# Side-chain substitutions in a minibinder against a Treponema helix-turn-helix protein

The target is a helix-turn-helix domain-containing protein from Treponema.

Target sequence: MLTQNDKLDNSSIHDVELLSRSEACKFLHVSQSMLDTHLKIPKVRIGHKVLYTKKALLIFLEEAQSNE

Starting binder: SVPALEAILGKIYPYVFRVIGLFKRGLVSLDVVKRALRRVERFERIVREAKERAKSERDIGPLSDMLNTIDYLKSLLREVIKKAQQ

Predicted complex (target, then binder):
């Protein structure tokens, strides 16, 4: 799991869709415990909130399909 | 235990996507997809039995959540099989 994908670059900001934990869970069909502990998807911190970009979720799914 | 079952599901989740990806690229046969579905179904039975035997209300919610994820994974595999057999 990539640990350095927690921040956005300039080219991503205008296309970025940010999801709450609850929204990310719905997108992936997993519990918060699964999301937080077992799937190891990079988080985005904005102030006190922990969010996920839709890009990070899609990268996780793409890597699962493509990698061994 | 619930944490142990969640850890196993955390391995199964990407594995299902891996098998589907390999099948769509022609790298594995439909039999591999069908075996993946059977593996998910065997794990589902383990989680359902754990839920039936749960002694604590704290375990019921997480076990139900796992079953919802399992249903989703089964639906993905079944859709691939259905389309491949048409």
């Amino acid at each position: 799991m990539l640990t350095q994908n927690d921040k956005l670059d300039n080219s991503s900001i205008h296309d970025v869709e940010l999801l709450s934990r609850s929204e990310a869970c719905k997108f992936l069909h997993v519990s918060q415990s699964m999301l937080d502990t077992h799937l190891k998807i990079p988080k985005v911190r904005i102030g006190h909130k922990v969010l996920y970009t839709k890009k990070a979720l899609l990268i996780f799914l793409e890597e699962a399909q493509s990698n061994e | 235990s619930v944490p142990a079952l969640e850890a196993i599901l955390g391995k199964i989740y990407p594995y299902v996507f891996r098998v589907i990806g390999l099948f769509k690229r022609g790298l594995v046969s439909l039999d591999v997809v069908k075996r993946a579905l059977r593996r998910v179904e065997r794990f589902e039975r383990i989680v359902r039995e754990a839920k039936e035997r749960a002694k604590s209300e704290r375990d019921i919610g997480p076990l139900s959540d796992m079953l919802n994820t399992i249903d989703y994974l089964k639906s993905l595999l079944r859709e691939v099989i259905k389309k491949a057999q048409q």

All structures and binding outcomes here come from computed predictions, and none is measured.

## 1. G10A and L22K

Our calculations indicate that G10A with L22K favors complex formation. Both lie in binder helix 1. G10 only grazes target M34, H38 and L39, whereas alanine rests against H38. Position 22 trades marginal contact with target Q65 for packing against E68. Alanine suits a helix and lysine complements an acidic neighbor, so either may help. This variant becomes the reference, the design on which further substitutions are made.

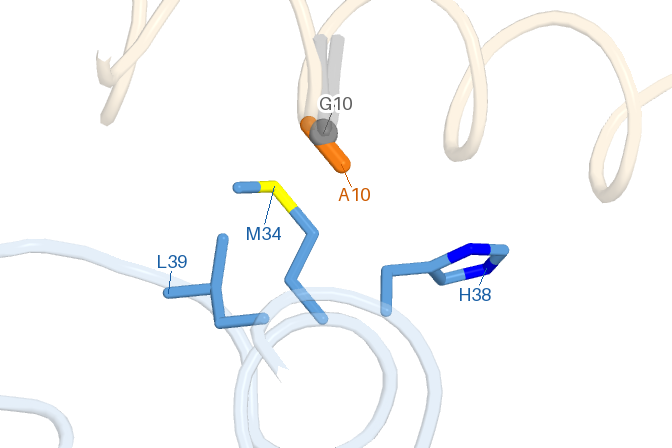
G10A near target M34, H38 and L39, with the old side chain gray, the new one orange and target residues blue. Only one of the repeated predictions is pictured each time, with dashes for its possible hydrogen bonds; the description keeps to bonds found in a majority of the models.

## 2. R25Y and D65S

Once R25Y and D65S are in the sequence, predicted affinity is much lower. Binder R25 hydrogen-bonds to the backbone of target Q65, while tyrosine finds no lasting contact. In binder helix 3, the shorter S65 nearly loses touch with target S31. The missing hydrogen bond is a plausible cause, though both changes remove contact.

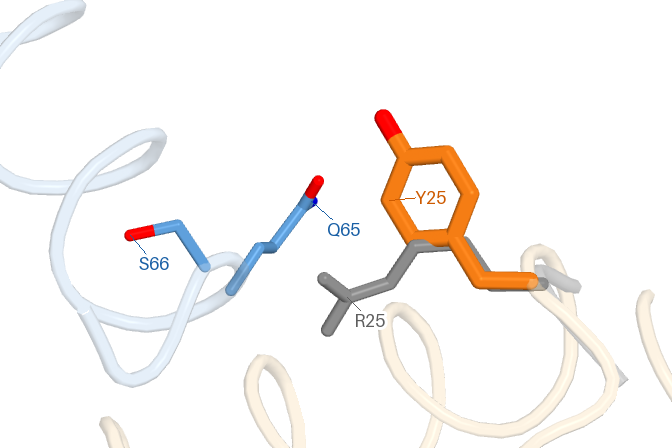
R25Y beside target Q65 and S66.

## 3. P14L, R18H and T69N

P14L, R18H and T69N, within the binding region, are predicted to strongly disfavor binding. In the reference, P14 skims target A64, R18 lies against target N67 and E68, and T69 hydrogen-bonds to the backbone of target H29. The variant cannot be placed reliably, so its contacts are unknown. Histidine may lack arginine's reach, or asparagine may misplace the hydrogen bond.

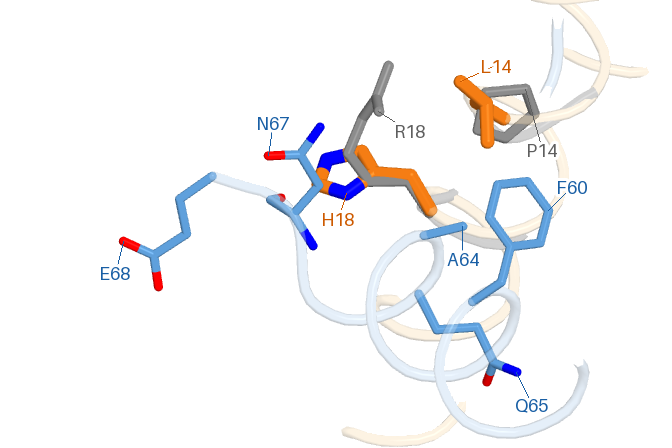
R18H and P14L with target F60, A64, Q65, N67 and E68.

## 4. F17L, M66Y and K82R

Following F17L, M66Y and K82R, the target is expected to be bound better than by the reference. L17 keeps phenylalanine's packing on target L61 and A64 but leaves Q65. In helix 3, Y66 gains only a glancing contact with target S31, and position 82 stays out of the interface.

Elsewhere, binder E6 gains packing on target S33 and M34 and a hydrogen bond to H38. Binder Y13 stops packing on target L28, and binder D65 on target S31. The smaller leucine may let helix 1 settle differently, but its effect is not isolated. This variant is the new reference.

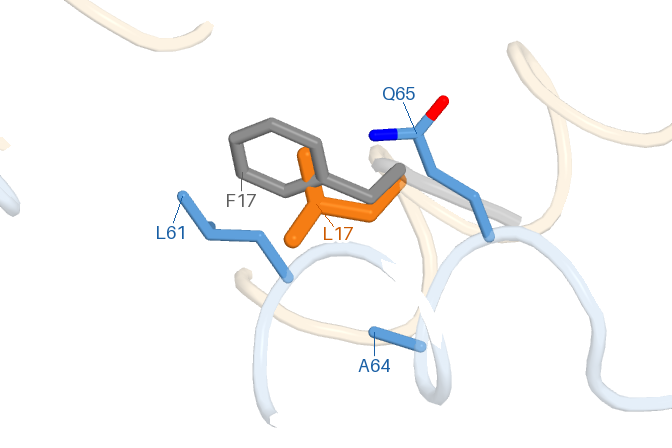
F17L beside target L61, A64 and Q65.

## 5. Y13F, T69Y and Y72T

In the Y13F, T69Y, Y72T variant, predicted recognition of the target is far poorer, and no dependable binding arrangement emerges. Binder Y13 normally lies against target V30, M34 and F60 and hydrogen-bonds to the backbone of L28. Phenylalanine keeps the ring but lacks the hydroxyl. The other substitutions exchange small and large side chains at the positions that meet target H29, which may also disturb the fit.

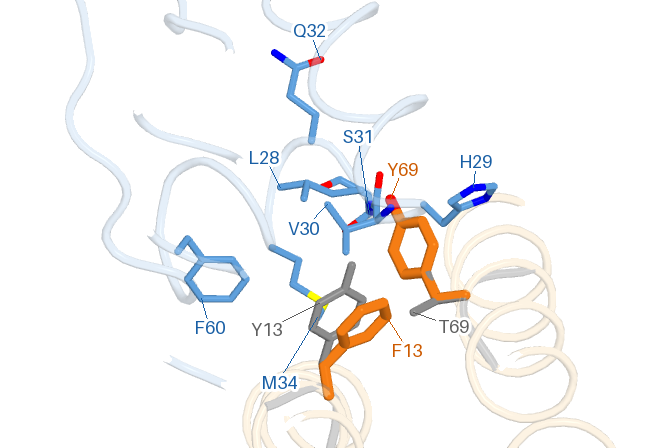
Y13F and T69Y laid onto the earlier pose, near target L28, H29, V30, M34 and F60.

## 6. R25Q and Y72N

The predicted affinity class for R25Q with Y72N is severely compromised. The model leaves the binder's position uncertain. R25 had bonded to the target Q65 backbone and leaned on S66, while Y72 covered target H29. Glutamine can donate a hydrogen bond but is shorter and uncharged, and asparagine offers no ring to lay against histidine. Either loss could matter.

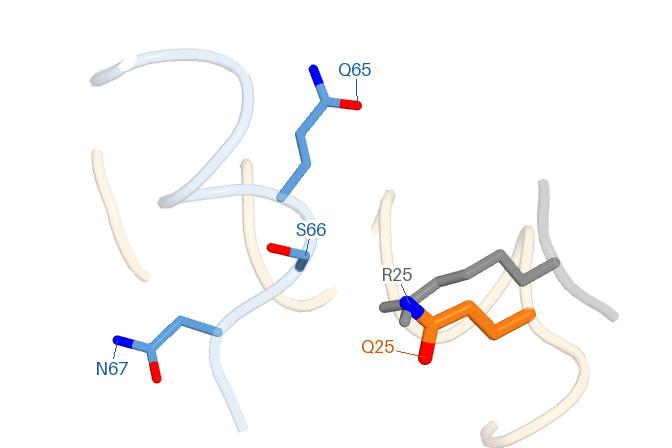
R25Q with target Q65, S66 and N67.

## 7. D65N, Y66K and T69N

Calculations indicate that D65N, Y66K and T69N together strongly disfavor complex formation, giving no trustworthy complex. Binder D65 and Y66 only brush target S31, whereas T69 packs against target H29 and bonds to its backbone. That makes T69N, also present in variant 3, a reasonable suspect, although the other substitutions make helix 3 more positive.

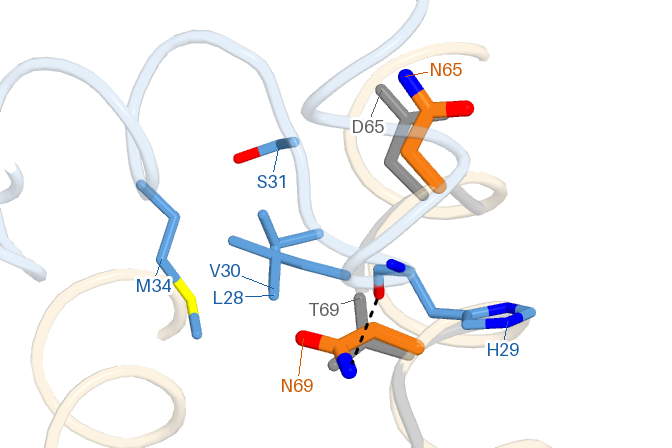
T69N and D65N near target L28, H29, V30, S31 and M34.

## 8. Y13K, R18H and D65N

With Y13K, R18H and D65N in place, affinity is expected to fall sharply. The docking is unresolved, but the old contacts suggest a reason: lysine would bring a charge to the nonpolar patch of target V30, M34 and F60. R18H also shortens the side chain that reaches target N67 and E68, while D65 has little contact to lose.

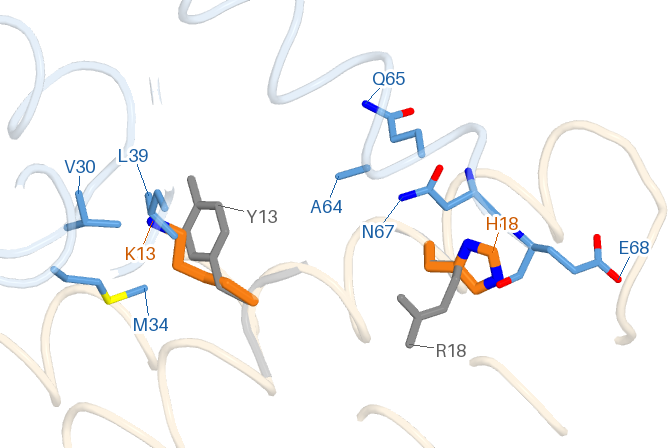
Y13K and R18H laid onto the earlier pose, near target V30, M34, N67 and E68.

## 9. E6L and Y13E

E6L and Y13E, both on the binding face of helix 1, heavily disfavor binding in the prediction, and the binder's placement becomes unreliable. Leucine cannot make the hydrogen bonds of E6 to target S31, S33 and H38. Glutamate replaces the Y13 ring with a charge beside target V30, M34 and F60. The pair thus appears to mismatch both a polar site and a nonpolar one.

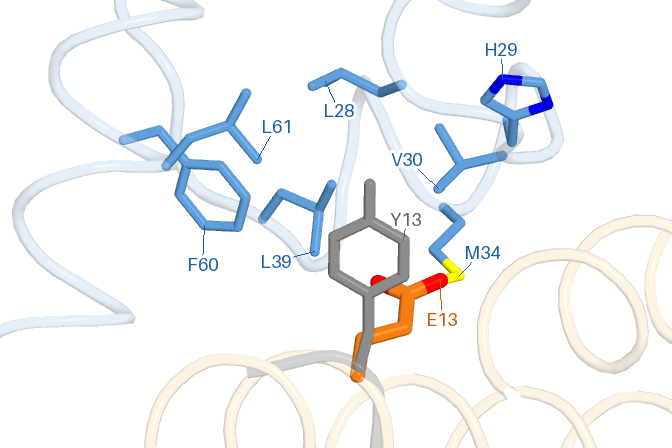
Y13E laid onto the earlier pose, near target L28, V30, M34 and F60.

## 10. E6M and R25L

After E6M and R25L, the target is predicted to be bound far worse than by the reference, with no credible arrangement of the chains. Neither new side chain can reproduce the old hydrogen bonds, from binder E6 to target S31, S33 and H38, and from binder R25 to the target Q65 backbone. Nonpolar bulk seems a poor replacement at these opposite ends of helix 1.

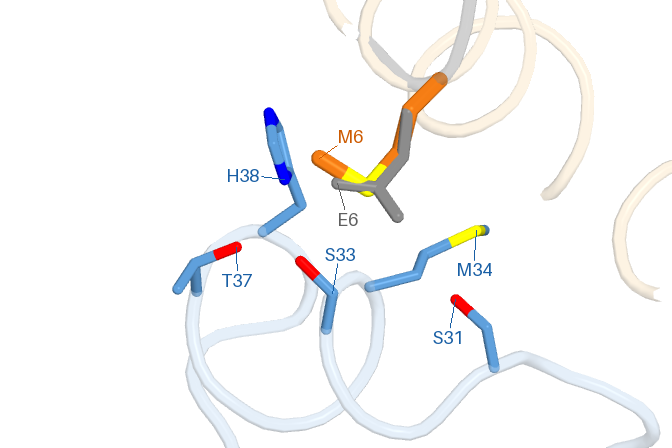
E6M beside target S31, S33, M34, T37 and H38.

## 11. P14L, I46R and E52A

In the P14L, I46R, E52A variant, computed recognition improves over the reference. Where proline only approached target A64, L14 packs against target F60, although binder R18 loses contact with target E68. Positions 46 and 52, in helix 2, make no sustained target contact before or after.

Leucine supplies nonpolar surface and restores the backbone NH that proline lacks, so it is the likeliest contributor, though helix 2 could act indirectly. The result also shifts suspicion in variant 3 toward R18H or T69N. This variant becomes the reference.

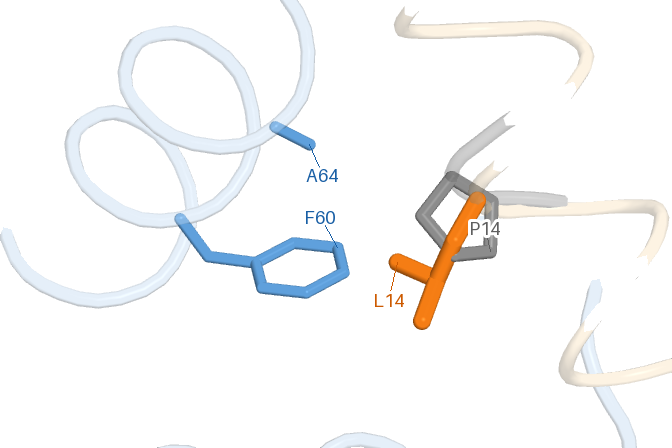
P14L beside target F60 and A64.

## 12. A10I, Y13A and E79P

For A10I, Y13A and E79P, the predicted affinity class is badly compromised and the binding geometry is undetermined. Isoleucine may crowd target M34 and H38, where A10 fits. Y13A removes both the ring and the hydroxyl that engage the target. E79 has no regular target contact, but proline could distort helix 3.

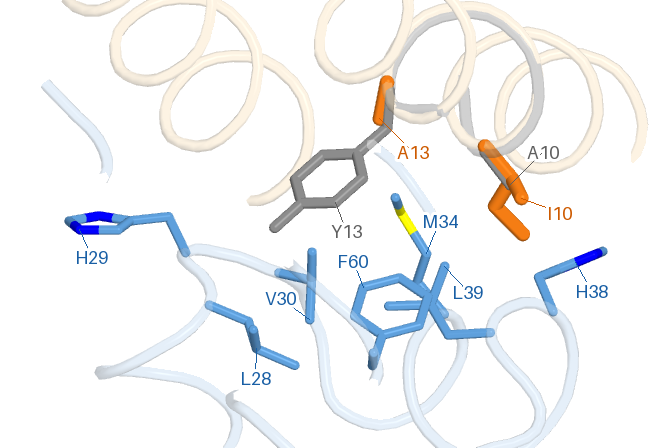
Y13A and A10I laid onto the earlier pose, near target L28, V30, M34, H38 and F60.

## 13. L17I and G21K

Our calculations show L17I with G21K strongly disfavoring complex formation. Position 17 shifts its packing from target A64 to L61. K21 forms a salt bridge with target E62, where glycine had merely grazed target Q65. However, binder R18 leaves target N67, and binder R25 loses both its bond to the target Q65 backbone and its packing on S66. The new salt bridge apparently cannot repay these losses.

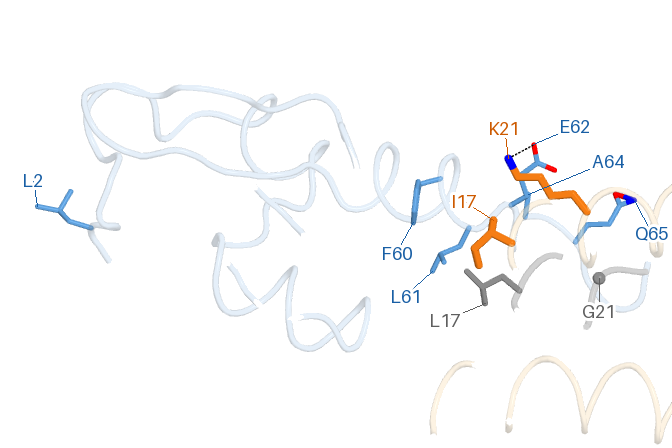
L17I and G21K near target L61, E62, A64 and Q65.

## 14. R18A and Y72L

Once R18A and Y72L are introduced, modelled affinity is much lower. R18 had packed on target N67, while alanine only skirts target A64, Q65 and N67. L72 still meets target H29, and binder E6 loses its hydrogen bond to target H38. Reach at position 18 or aromatic character at 72 may matter, and the distant loss hints at a shift of the whole binder.

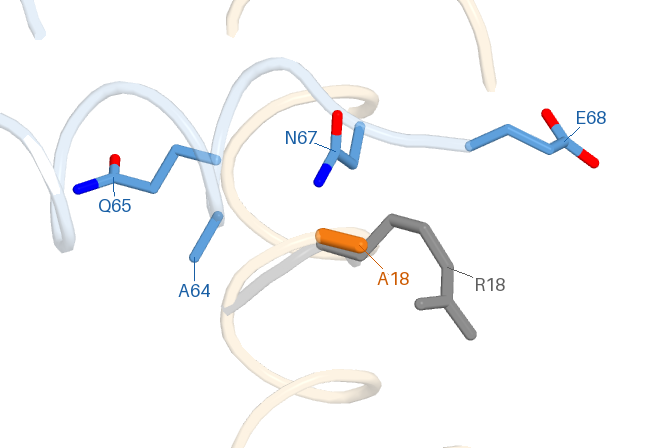
R18A with target A64, Q65, N67 and E68.

## 15. A10W, Y13F and T69N

Within the binding region, A10W, Y13F and T69N are expected to weaken binding greatly, and no convincing complex results. Tryptophan is probably too large for the space beside target M34 and H38. The other substitutions remove the Y13 hydroxyl and reshape position 69, threatening the bonds to the backbone of target L28 and H29.

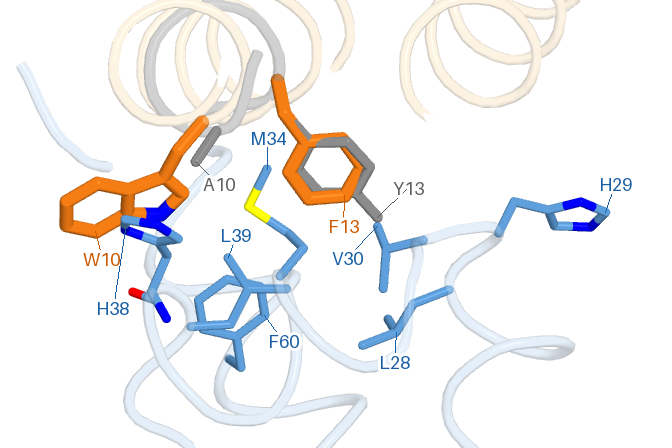
Y13F and A10W near target L28, V30, M34, H38 and F60.

## 16. E6L, Y72L and L76I

Following E6L, Y72L and L76I, the target is expected to be bound far less well, and the binder's orientation is uncertain. L76 makes no persistent target contact. More likely causes are the loss of E6's hydrogen-bonding group beside target S33 and H38, and of the Y72 ring against target H29.

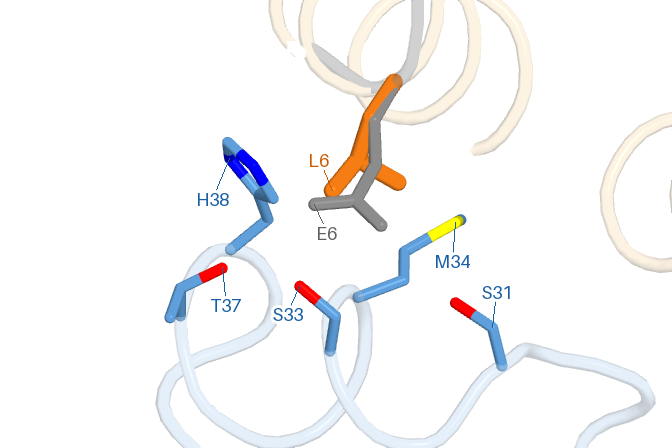
E6L laid onto the earlier pose, near target S31, S33, M34, T37 and H38.

## 17. G21L and K24R

In the G21L, K24R variant, predicted recognition is far poorer than in the reference. Both old residues lightly touch target Q65. L21 now packs against it, as does binder R18, while R24 makes no lasting contact. Meanwhile binder Y13 leaves target F60, binder L17 leaves target A64, and binder R25 loses its backbone hydrogen bond. As in variant 13, bulk at position 21 may push helix 1 out of place.

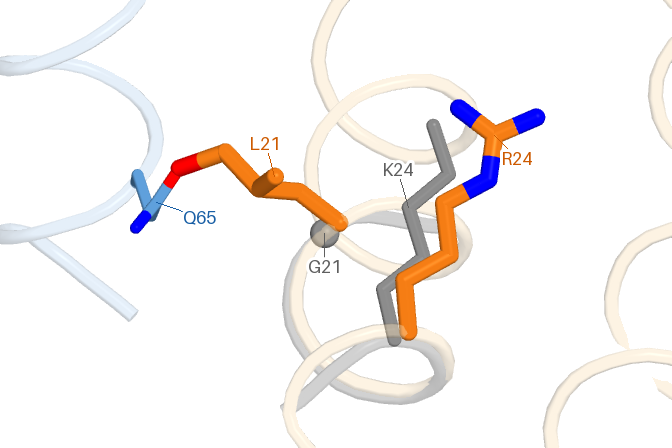
G21L and K24R near target Q65, with the old binder laid onto the new pose.

## 18. L14D and L17V

The computed affinity class for L14D with L17V is greatly compromised. Aspartate only grazes target L39 and F60, giving up leucine's packing on F60. V17 moves from target A64 to L61, binder R18 loses target N67, and binder R25 loses target S66. A charge probably suits this nonpolar site poorly. Valine, branched near the backbone, repeats the shift seen with isoleucine.

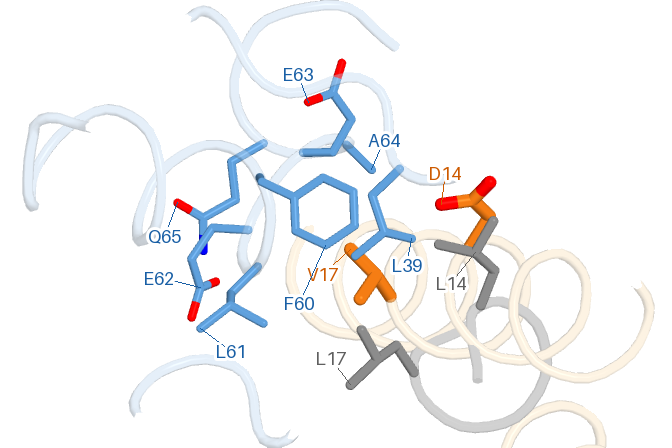
L17V and L14D near target L39, F60, L61 and A64.

## What the target wants from a binder

Variant 11 is the best design overall and is predicted to bind far better than the start. It carries G10A, P14L, F17L, L22K, I46R, E52A, M66Y and K82R.

Final binder: SVPALEAILAKIYLYVLRVIGKFKRGLVSLDVVKRALRRVERFERRVREAKARAKSERDIGPLSDYLNTIDYLKSLLREVIRKAQQ

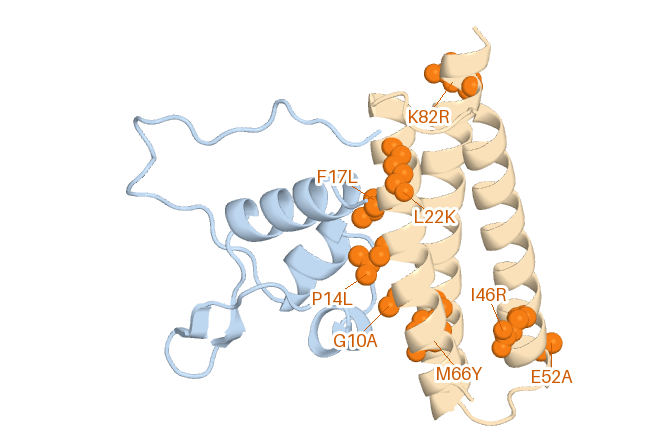
The final complex, with the target pale blue, the binder pale orange and side chains that differ from the start as orange spheres.

Every variant combines substitutions, so preferences at single positions remain inferences. The predictions favor a nonpolar center on binder helix 1: L9 against target M34, a small A10 against M34 and H38, and leucines at 14 and 17 against F60 and A64. Binder Y13 supplies both a ring for target V30, M34 and F60 and a hydroxyl for the L28 backbone.

Around this center, they favor polar side chains. Binder E6 hydrogen-bonds to target S33 and H38. The long, basic R18 and K22 reach target N67 and E68, while R25 bonds to the target Q65 backbone and forms a salt bridge with E68. On helix 3, binder T69 bonds to the backbone of target H29, and the Y72 ring packs against that residue.

The predictions argue against replacing Y13, R25 or T69, shortening R18, removing the ring at 72, or making position 6 nonpolar. They also disfavor bulk at 10 or 21, a negative charge at 14, and isoleucine or valine at 17. A new contact appears worthwhile only if the surrounding interface largely holds.